# Nanobody design against sulfur reduction protein DsrE

Target, bacterial sulfur reduction protein DsrE: MHFVISATYGPTDPTRAMLPFIFAATALQDGDKVTLMLFADSVFTAVDGVAGKLVPVGPPNKYEDVVAHANATVLVCKPCLEARGLNGGALDRRVRLGGMNDFHAAAKEADAKVINF

Starting nanobody, numbered sequentially rather than by an antibody scheme: QVQLQESGGGLVQAGGSLRLSCAKSGRTLGIKRMGWFRQAPGKEREFVAAIVLLLGITNYADSVKGRFTILRDKGMNTAYLQMNSLEPEDTAVYYCAASLTFLTAEKYWVFWGQGTQVTVSS

Co-folded model of the target and the binder:
Amino acid sequence: MHFVISATYGPTDPTRAMLPFIFAATALQDGDKVTLMLFADSVFTAVDGVAGKLVPVGPPNKYEDVVAHANATVLVCKPCLEARGLNGGALDRRVRLGGMNDFHAAAKEADAKVINF
Amino acid sequence: QVQLQESGGGLVQAGGSLRLSCAKSGRTLGIKRMGWFRQAPGKEREFVAAIVLLLGITNYADSVKGRFTILRDKGMNTAYLQMNSLEPEDTAVYYCAASLTFLTAEKYWVFWGQGTQVTVSS
């Protein structure tokens, strides 16, 4: 199955910021494919050095499990990032820039399940 | 209301350094970013630097990258602009600003200081 996941919460709410990664890691462990799109403030989670500092209440930090996984595509909303004053060089090297058109294309795939955080 | 108080401006020779300070006071709950803008004579005001107070994430105008550093104190009530390797082109009035959002366009900066003059001589 292909999970197509959107996220909006940034690292100033570390528990909500981590929930999409926790779901994605569970899906990847079950052999599913993941596309994770970071919109709005969640783009900050993918800024280099930020995710490692997150201490969510409850489940463990799953950021590394997702961004390092061959079956995961992590996209960062380019206009969201630019609106927040960041350049492409600020991001973790394992994520890539994208937009609503990429999220829409993934969501239209026949086996896609769409989940919004 | 939020009040922003700048200090640290002045005259410096090219190649020198200055450190600007901006203290916020009043109803500052909800301020997410502090930053600096500058306006040279006959030019539009331009973005210089900003910091996300809670996260410490910074961003800079291309013209100052590597020379200027924005910092905040531990209590997140004061932002600093450390300006090194100053050039005559850095001569401007420097304005401290604050935002209730994480967005960087000038229209989202809703609180402004009075400005402090920085003059860099040859």
């Amino acid at each position: 199955m292909h999970f197509v996941i959107s996220a909006t919460y940034g690292p100033t709410d570390p528990t909500r910021a981590m929930l999409p990664f926790i779901f994605a890691a569970t899906a990847l462990q079950d052999g599913d494919k993941v596309t994770l799109m970071l919109f709005a403030d969640s783009v900050f989670t993918a800024v280099d050095g930020v995710a490692g500092k997150l201490v969510p209440v409850g489940p463990p930090n799953k950021y590394e499990d997702v961004v390092a996984h061959a079956n995961a595509t992590v996209l960062v909303c380019k206009p969201c990032l630019e609106a927040r004053g960041l350049n492409g060089g600020a991001l973790d090297r394992r994520v890539r820039l994208g937009g609503m058109n990429d999220f829409h294309a993934a969501a239209k795939e026949a086996d896609a399940k769409v989940i919004n955080f | 209301q939020v009040q922003l108080q700048e200090s640290g401006g002045g005259l410096v020779q090219a190649g020198g350094s200055l450190r600007l300070s901006c203290a916020k006071s009043g109803r500052t709950l909800g301020i997410k970013r502090m930053g600096w803008f500058r306006q040279a004579p006959g030019k539009e005001r331009e973005f210089v630097a900003a910091i996300v107070l809670l996260l410490g994430i910074t961003n800079y105008a291309d013209s100052v990258k590597g020379r200027f550093t924005i910092l905040r104190d531990k209590g997140m009530n004061t932002a600093y602009l450390q300006m090194n390797s100053l050039e005559p082109e850095d001569t401007a009035v420097y304005y401290c600003a604050a935002s209730l959002t994480f967005l960087t366009a000038e229209k989202y900066w809703v609180f402004w200081g009075q400005g402090t003059q920085v003059t860099v001589s040859s």

All structures and binding outcomes here come from computational prediction, not from measurement.

## The CDR2 and CDR3 contacts with target Phe44

The first design makes V52P in the starting nanobody, whose CDR2 residue Val52 rests against target Phe44. The mutation is predicted to weaken binding greatly, so the starting sequence remains the template, the best design so far. No reliable complex emerges. Proline lacks a backbone NH and may distort the strand leading into CDR2.

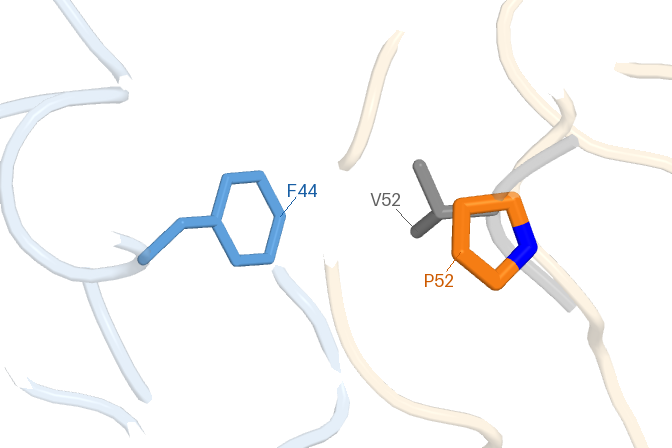
V52P overlaid on the template's pose near target Phe44, with the old side chain gray, the new one orange and the target blue. In every panel, a dashed line is a polar contact in that particular model; the text follows the consensus of the predictions, so the two can differ.

The next design combines V52I with F102Y and T104S in CDR3. Val52 touches target Phe44, and Phe102 touches target Thr12, Asp41, Phe44 and Arg84. Thr104 lies against target Arg84 and Gly85 and shares a backbone-to-backbone hydrogen bond with target Ala83. This design is predicted to bind better and becomes the template. Ile52 still meets target Phe44, while Tyr102 keeps only target Asp41 and Phe44. Ser104 retains the backbone bond and adds hydrogen bonds to the backbone of target Ala83 and Gly85. These could explain the gain, though the design does not separate its mutations.

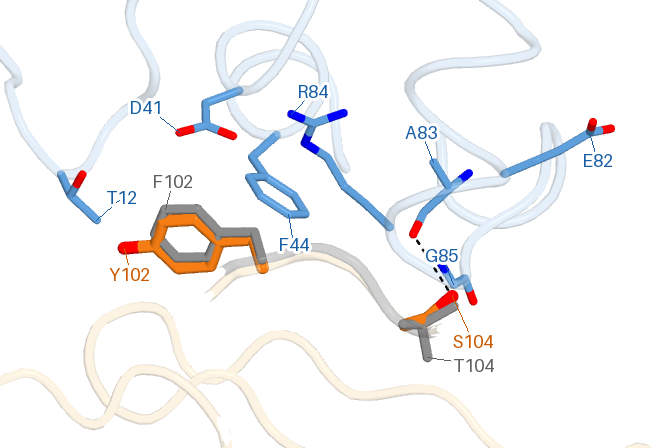
F102Y and T104S with target Thr12, Asp41, Phe44 and Glu82 to Gly85.

Y102D, L103I and S104T alter neighboring CDR3 residues. Tyr102 contacts target Asp41 and Phe44, Leu103 contacts target Ala83 and Arg84, and Ser104 bonds to the target backbone. Together they are predicted to be strongly deleterious, and the nanobody has no well-defined placement. One plausible cause is that Asp102 trades an aromatic ring for a negative charge beside target Asp41.

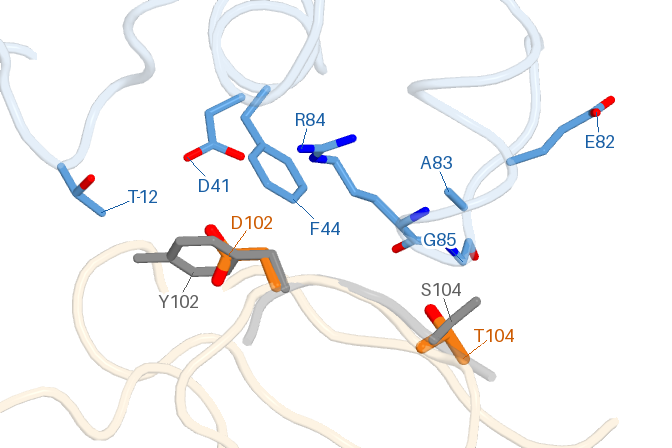
S104T and Y102D near target Asp41, Phe44, Ala83 and Gly85.

## The edge along target Ala83 to Leu86

R33D, N59Q and Y102F come next. Arg33 of CDR1 grazes target Arg84, Asn59 of CDR2 hydrogen-bonds to the backbone of target Gly85, and Tyr102 lies on target Asp41 and Phe44. The design is predicted to bind far worse, and its pose is uncertain. Phe102 was accommodated in the starting nanobody, so suspicion falls on the charge reversal at 33 or the longer amide at 59.

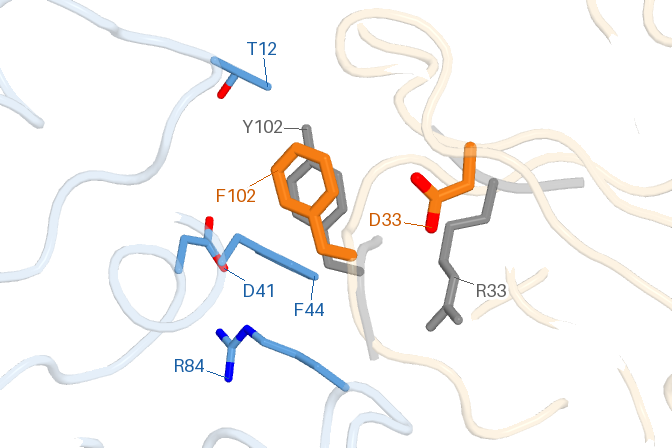
Y102F and R33D with target Thr12, Asp41, Phe44 and Arg84.

Another design carries R33L, I52S and N59S, replacing residues that meet target Arg84, Phe44 and Gly85, respectively. Binding is predicted to weaken sharply. Leu33 and Ser52 make no lasting contact, and Ser59 only brushes target Gly85 and Leu86, without the hydrogen bond. Tyr102 also loses target Asp41, and Ser104 loses target Arg84, suggesting that the shorter side chains loosen the wider interface.

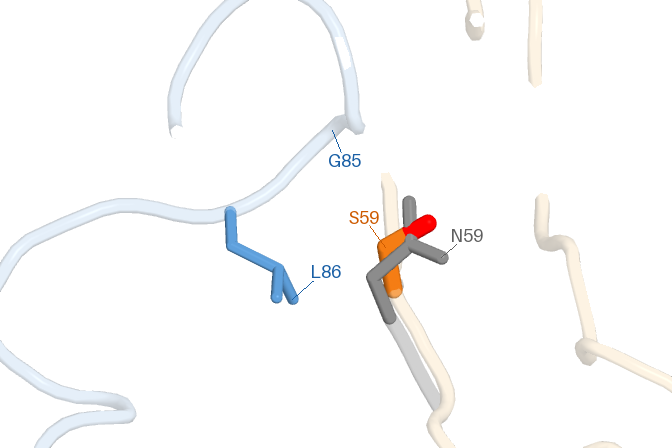
N59S beside target Gly85 and Leu86.

L55N, T58G and N59D all fall in CDR2. Leu55 covers target Pro11, Thr12 and Phe44, Thr58 skims target Leu86, and Asn59 bonds to target Gly85. The combination is predicted to be highly deleterious and yields no dependable pose. Lost hydrophobic packing at 55, a looser backbone at 58 and the loss of a hydrogen-bond donor at 59 could each contribute.

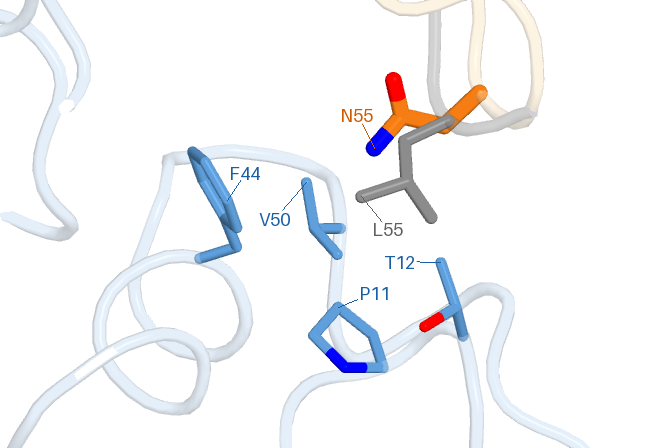
L55N overlaid on the template's pose near target Pro11, Thr12, Phe44 and Val50.

R33M, L55I, Y102F and S104V span all the CDRs. Arg33 and Ser104 sit by target Arg84, while Leu55 and Tyr102 share target Phe44. This design is predicted to bind much worse. Met33 has no stable contact and Ile55 keeps only target Pro11, although Phe102 gains target Thr12. Val104 preserves the backbone bond to target Ala83 but cannot make serine's side-chain bonds. The losses at 55 and 104 are likely contributors.

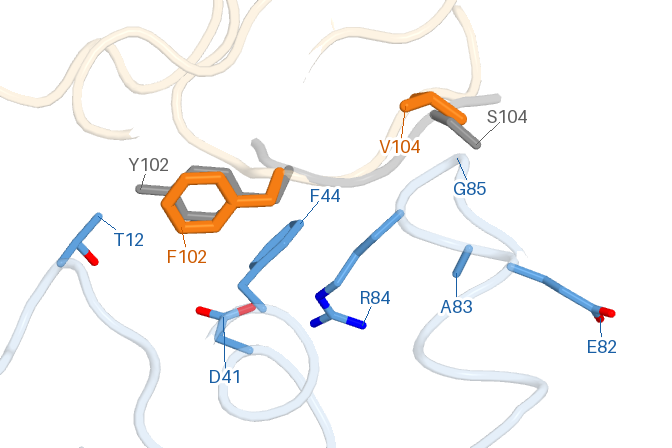
Y102F and S104V with target Thr12, Asp41, Phe44 and Glu82 to Gly85.

S104M alone replaces the serine that bonds to target Ala83 and Gly85. It is predicted to weaken binding. Met104 keeps the backbone-to-backbone bond and the contact with target Arg84, but the other hydrogen bonds disappear. This suggests that the small hydroxyl side chain is worth more here than hydrophobic bulk.

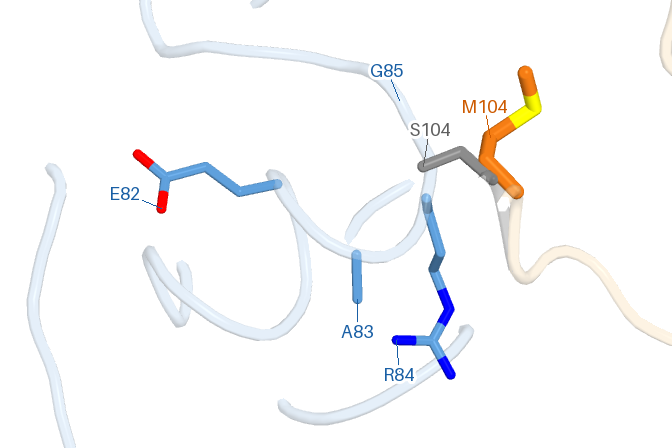
S104M beside target Glu82, Ala83, Arg84 and Gly85.

## The periphery and the patch at target Pro11, Thr12 and Phe44

L29D changes a CDR1 leucine that has no regular contact with the target. The mutation is predicted to be neutral and is not kept. Asp29 is equally uninvolved, which probably explains why the charge is tolerated.

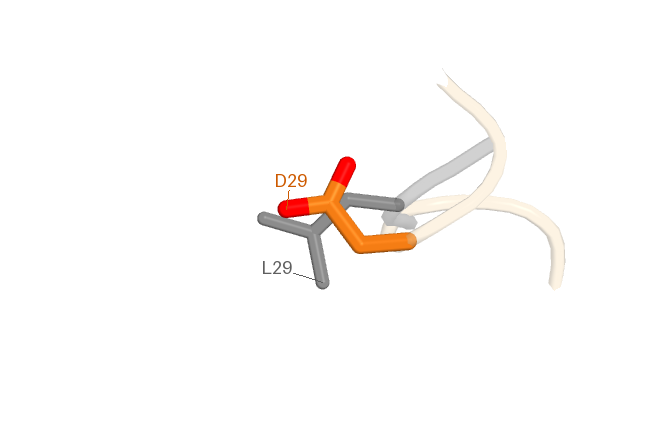
L29D, with no target residue near enough to draw.

In the design with L54I, L55F and L103F, the outgoing leucines touch target Thr12, the target patch of Pro11, Thr12 and Phe44, and target Ala83 and Arg84, respectively. It is predicted to bind worse. Each new residue keeps the same partners, but Ser104 no longer leans on target Arg84. The rings may shift the fit, though the contacts do not identify a culprit.

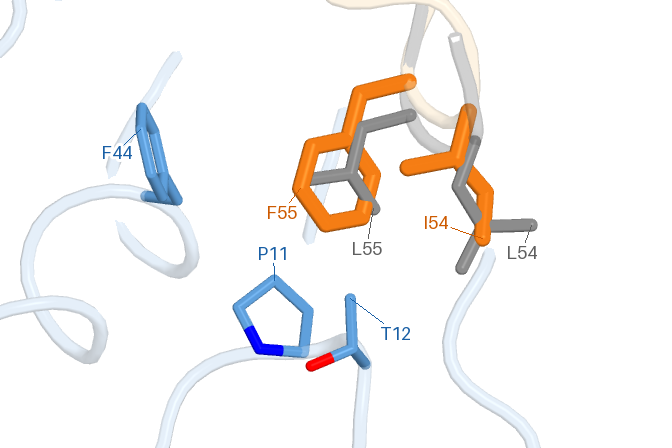
L55F and L54I against target Pro11, Thr12 and Phe44.

I52P, L54E, S104V and V110D are made together. Ile52 contacts target Phe44, Leu54 contacts target Thr12, Ser104 bonds to target Ala83 and Gly85, and Val110 has no consistent partner. The set is predicted to weaken binding severely, and no trustworthy complex forms. Proline at 52 was already damaging alone and valine lacks serine's hydroxyl, so little can be inferred about the other mutations.

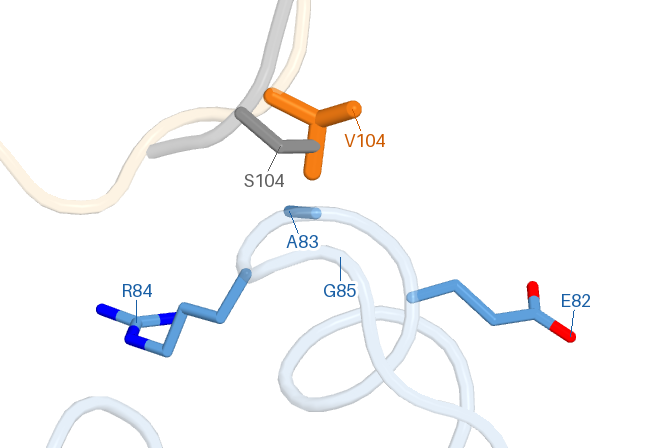
S104V overlaid on the template's pose near target Glu82 to Gly85.

I52V restores the starting residue where Ile52 meets target Phe44. Predicted binding is essentially unchanged, and the template keeps isoleucine. Valine makes the same contact, implying that the earlier gain came mainly from the CDR3 mutations.

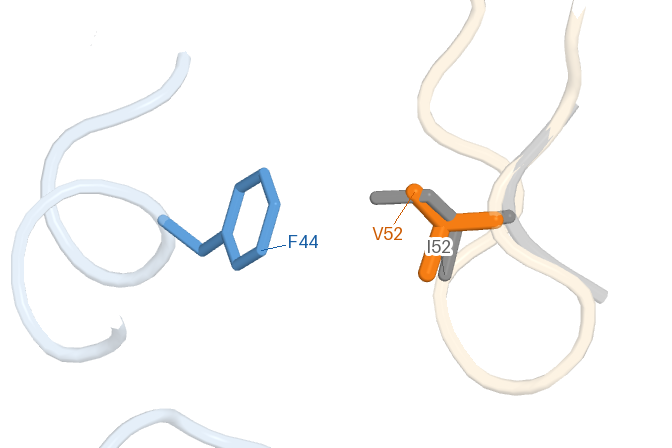
I52V next to target Phe44.

I52M, L55T, I57Y and N59L rework CDR2. Ile52 and Leu55 touch target Phe44, Ile57 nestles among target Phe44, Val47, Val50 and Leu86, and Asn59 bonds to target Gly85. The result is predicted to bind far worse, with no settled pose. Tyrosine may be too large at 57 and leucine cannot make the side-chain bond at 59, but neither effect is isolated.

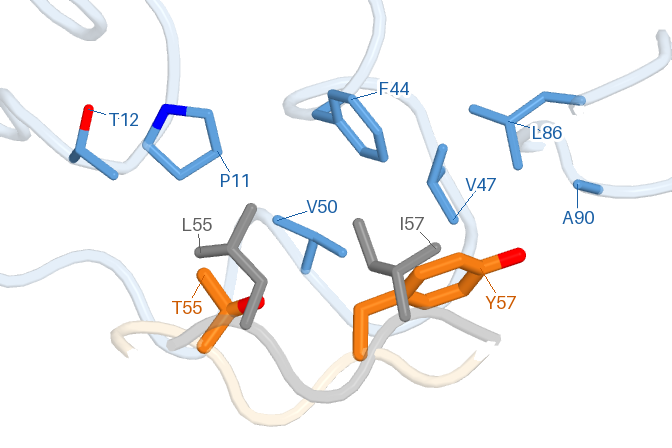
I57Y and L55T with target Pro11, Thr12, Phe44, Val47, Val50 and Leu86.

L29D, L54E, Y102F and W109Y mix peripheral and interface positions. Leu29 and Trp109 make no sustained contact, Leu54 touches target Thr12, and Tyr102 touches target Asp41 and Phe44. The combination is predicted to be beneficial, and all four mutations enter the template. Glu54 stays on target Thr12, which Phe102 now reaches too, while Asp29 and Tyr109 remain unengaged. Positions 54 and 102 are therefore the likelier sources of the gain.

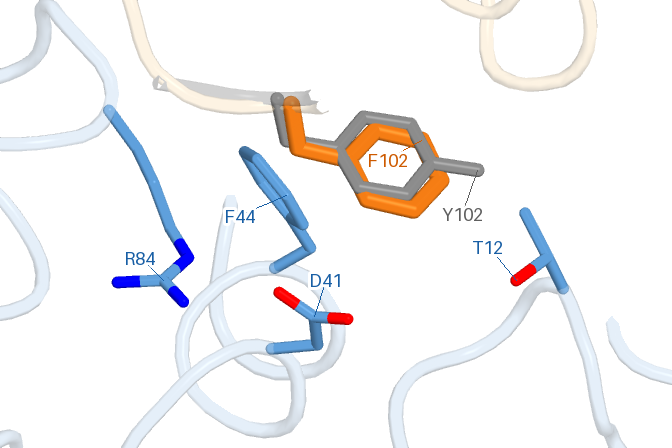
Y102F among target Thr12, Asp41, Phe44 and Arg84.

## The span from target Thr12 through Asp41 to Arg84

R33F, L55F and F102H are applied to this template. Here Arg33 hydrogen-bonds to the backbone of target Arg84, while Leu55 and Phe102 both contact target Thr12 and Phe44. The mutations are predicted to be strongly deleterious, leaving the binding mode unresolved. Phe33 cannot supply arginine's hydrogen bond, and histidine may be too polar a replacement for Phe102.

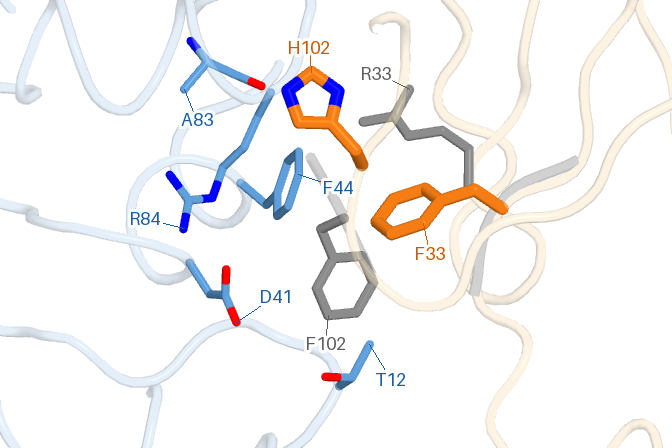
F102H and R33F overlaid on the template's pose near target Asp41, Phe44 and Arg84.

S104M is tried again in the current template, where Ser104 still bonds to target Ala83 and Gly85. This time it is predicted to weaken binding greatly. Met104 keeps the backbone bond and touches target Arg84 and Gly85, but that packing apparently cannot replace the hydroxyl's hydrogen bonds.

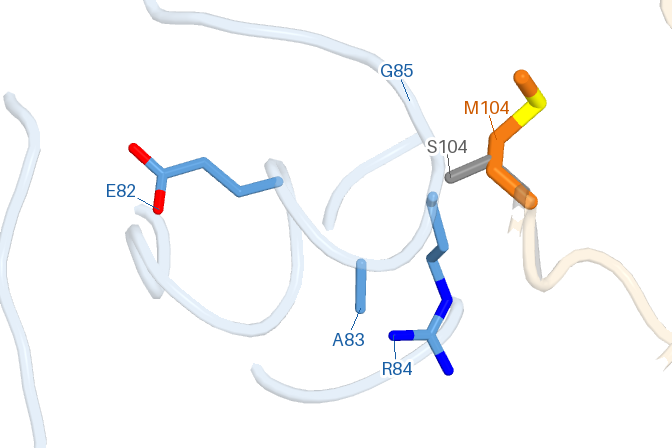
S104M alongside target Glu82 to Gly85.

I52F, L55F, F102R and S104H replace three residues around target Phe44 and the serine bonded to the target backbone. The design is predicted to bind much worse. Both new phenylalanines keep their predecessors' partners, and Arg102 forms a salt bridge with target Asp41 while losing target Thr12. His104 keeps the backbone bond but not serine's other hydrogen bonds. The salt bridge seems insufficient to offset those losses and possible crowding.

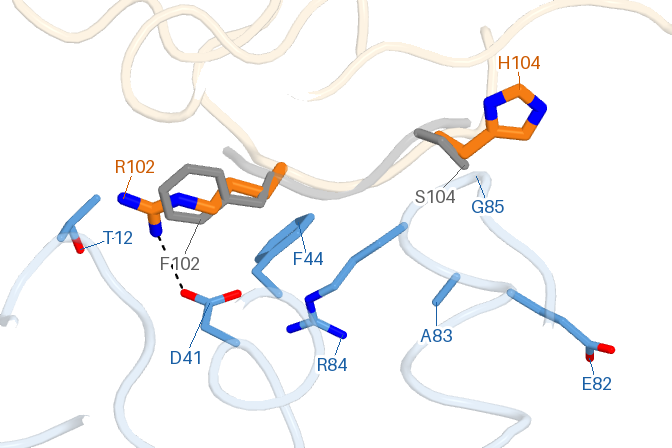
S104H and F102R with target Asp41, Phe44, Ala83 and Gly85.

E54L returns the glutamate on target Thr12 to leucine. The reversion is predicted to be deleterious. Leu54 reaches target Pro11 as well as Thr12, but Leu55 loses target Thr12 and Asn59 no longer rests against target Gly85. Glutamate thus appears to help, perhaps by letting the rest of CDR2 sit better, since it forms no salt bridge with the target.

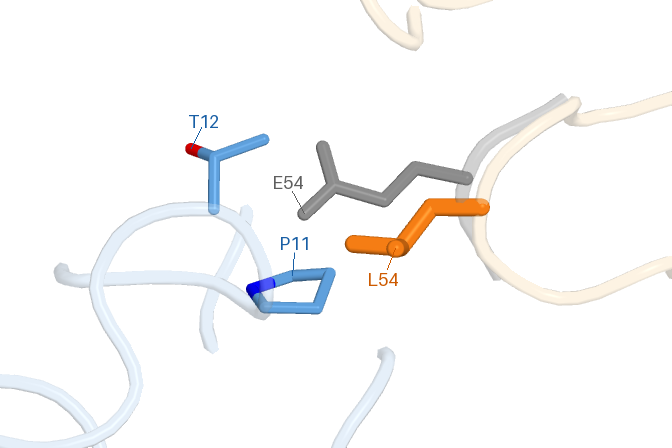
E54L beside target Pro11 and Thr12.

L103Y replaces the CDR3 leucine lying against target Ala83 and Arg84. It is predicted to strengthen binding and is carried forward. Tyr103 has the same partners, so the contacts alone do not explain the gain. A ring with a polar tip may suit this helix end. Phenylalanine was tried here only alongside other mutations, which leaves the hydroxyl's role open.

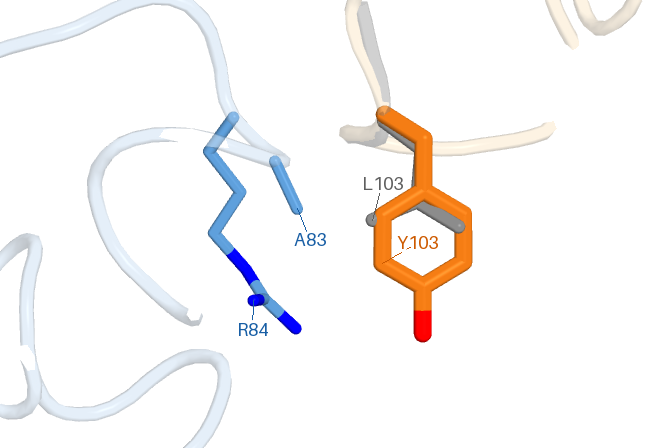
L103Y against target Ala83 and Arg84.

## The whole interface

The best design carries L29D, V52I, L54E, L103Y, T104S and W109Y. It is predicted to bind far better than the starting nanobody, and its interface is modelled with confidence.

Final nanobody: QVQLQESGGGLVQAGGSLRLSCAKSGRTDGIKRMGWFRQAPGKEREFVAAIILELGITNYADSVKGRFTILRDKGMNTAYLQMNSLEPEDTAVYYCAASLTFYSAEKYYVFWGQGTQVTVSS

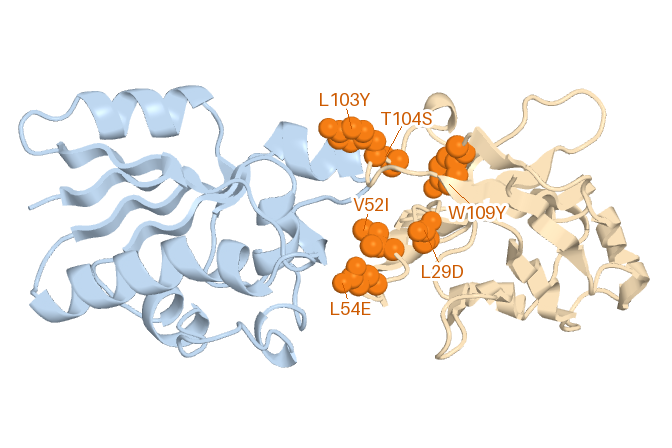
The final complex, with the target pale blue, the nanobody pale orange and side chains that differ from the start as orange spheres.

The predictions favor a hydrophobic cluster around target Phe44. In the nanobody this means valine or isoleucine at 52, leucine at 55, isoleucine at 57 and an aromatic ring at 102, where tyrosine fits but phenylalanine also reaches target Thr12. At position 54, glutamate is preferred to leucine.

Along target Ala83 to Gly85, the predictions favor hydrogen bonds to the target backbone, supplied by the nanobody's Arg33, Asn59 and Ser104, with Tyr103 packed alongside. Single mutations support Ser104 and Tyr103, whereas Arg33 and Asn59 were changed only in combinations. Nanobody position 29 tolerates aspartate, and the effect of W109Y alone is unknown.

The clearest things to avoid are proline at 52 and methionine at 104. On the weaker evidence of combined mutations, the predictions also disfavor aspartate, arginine or histidine at 102, valine or histidine at 104, and the replacements tried for Arg33, Leu55, Ile57 and Asn59.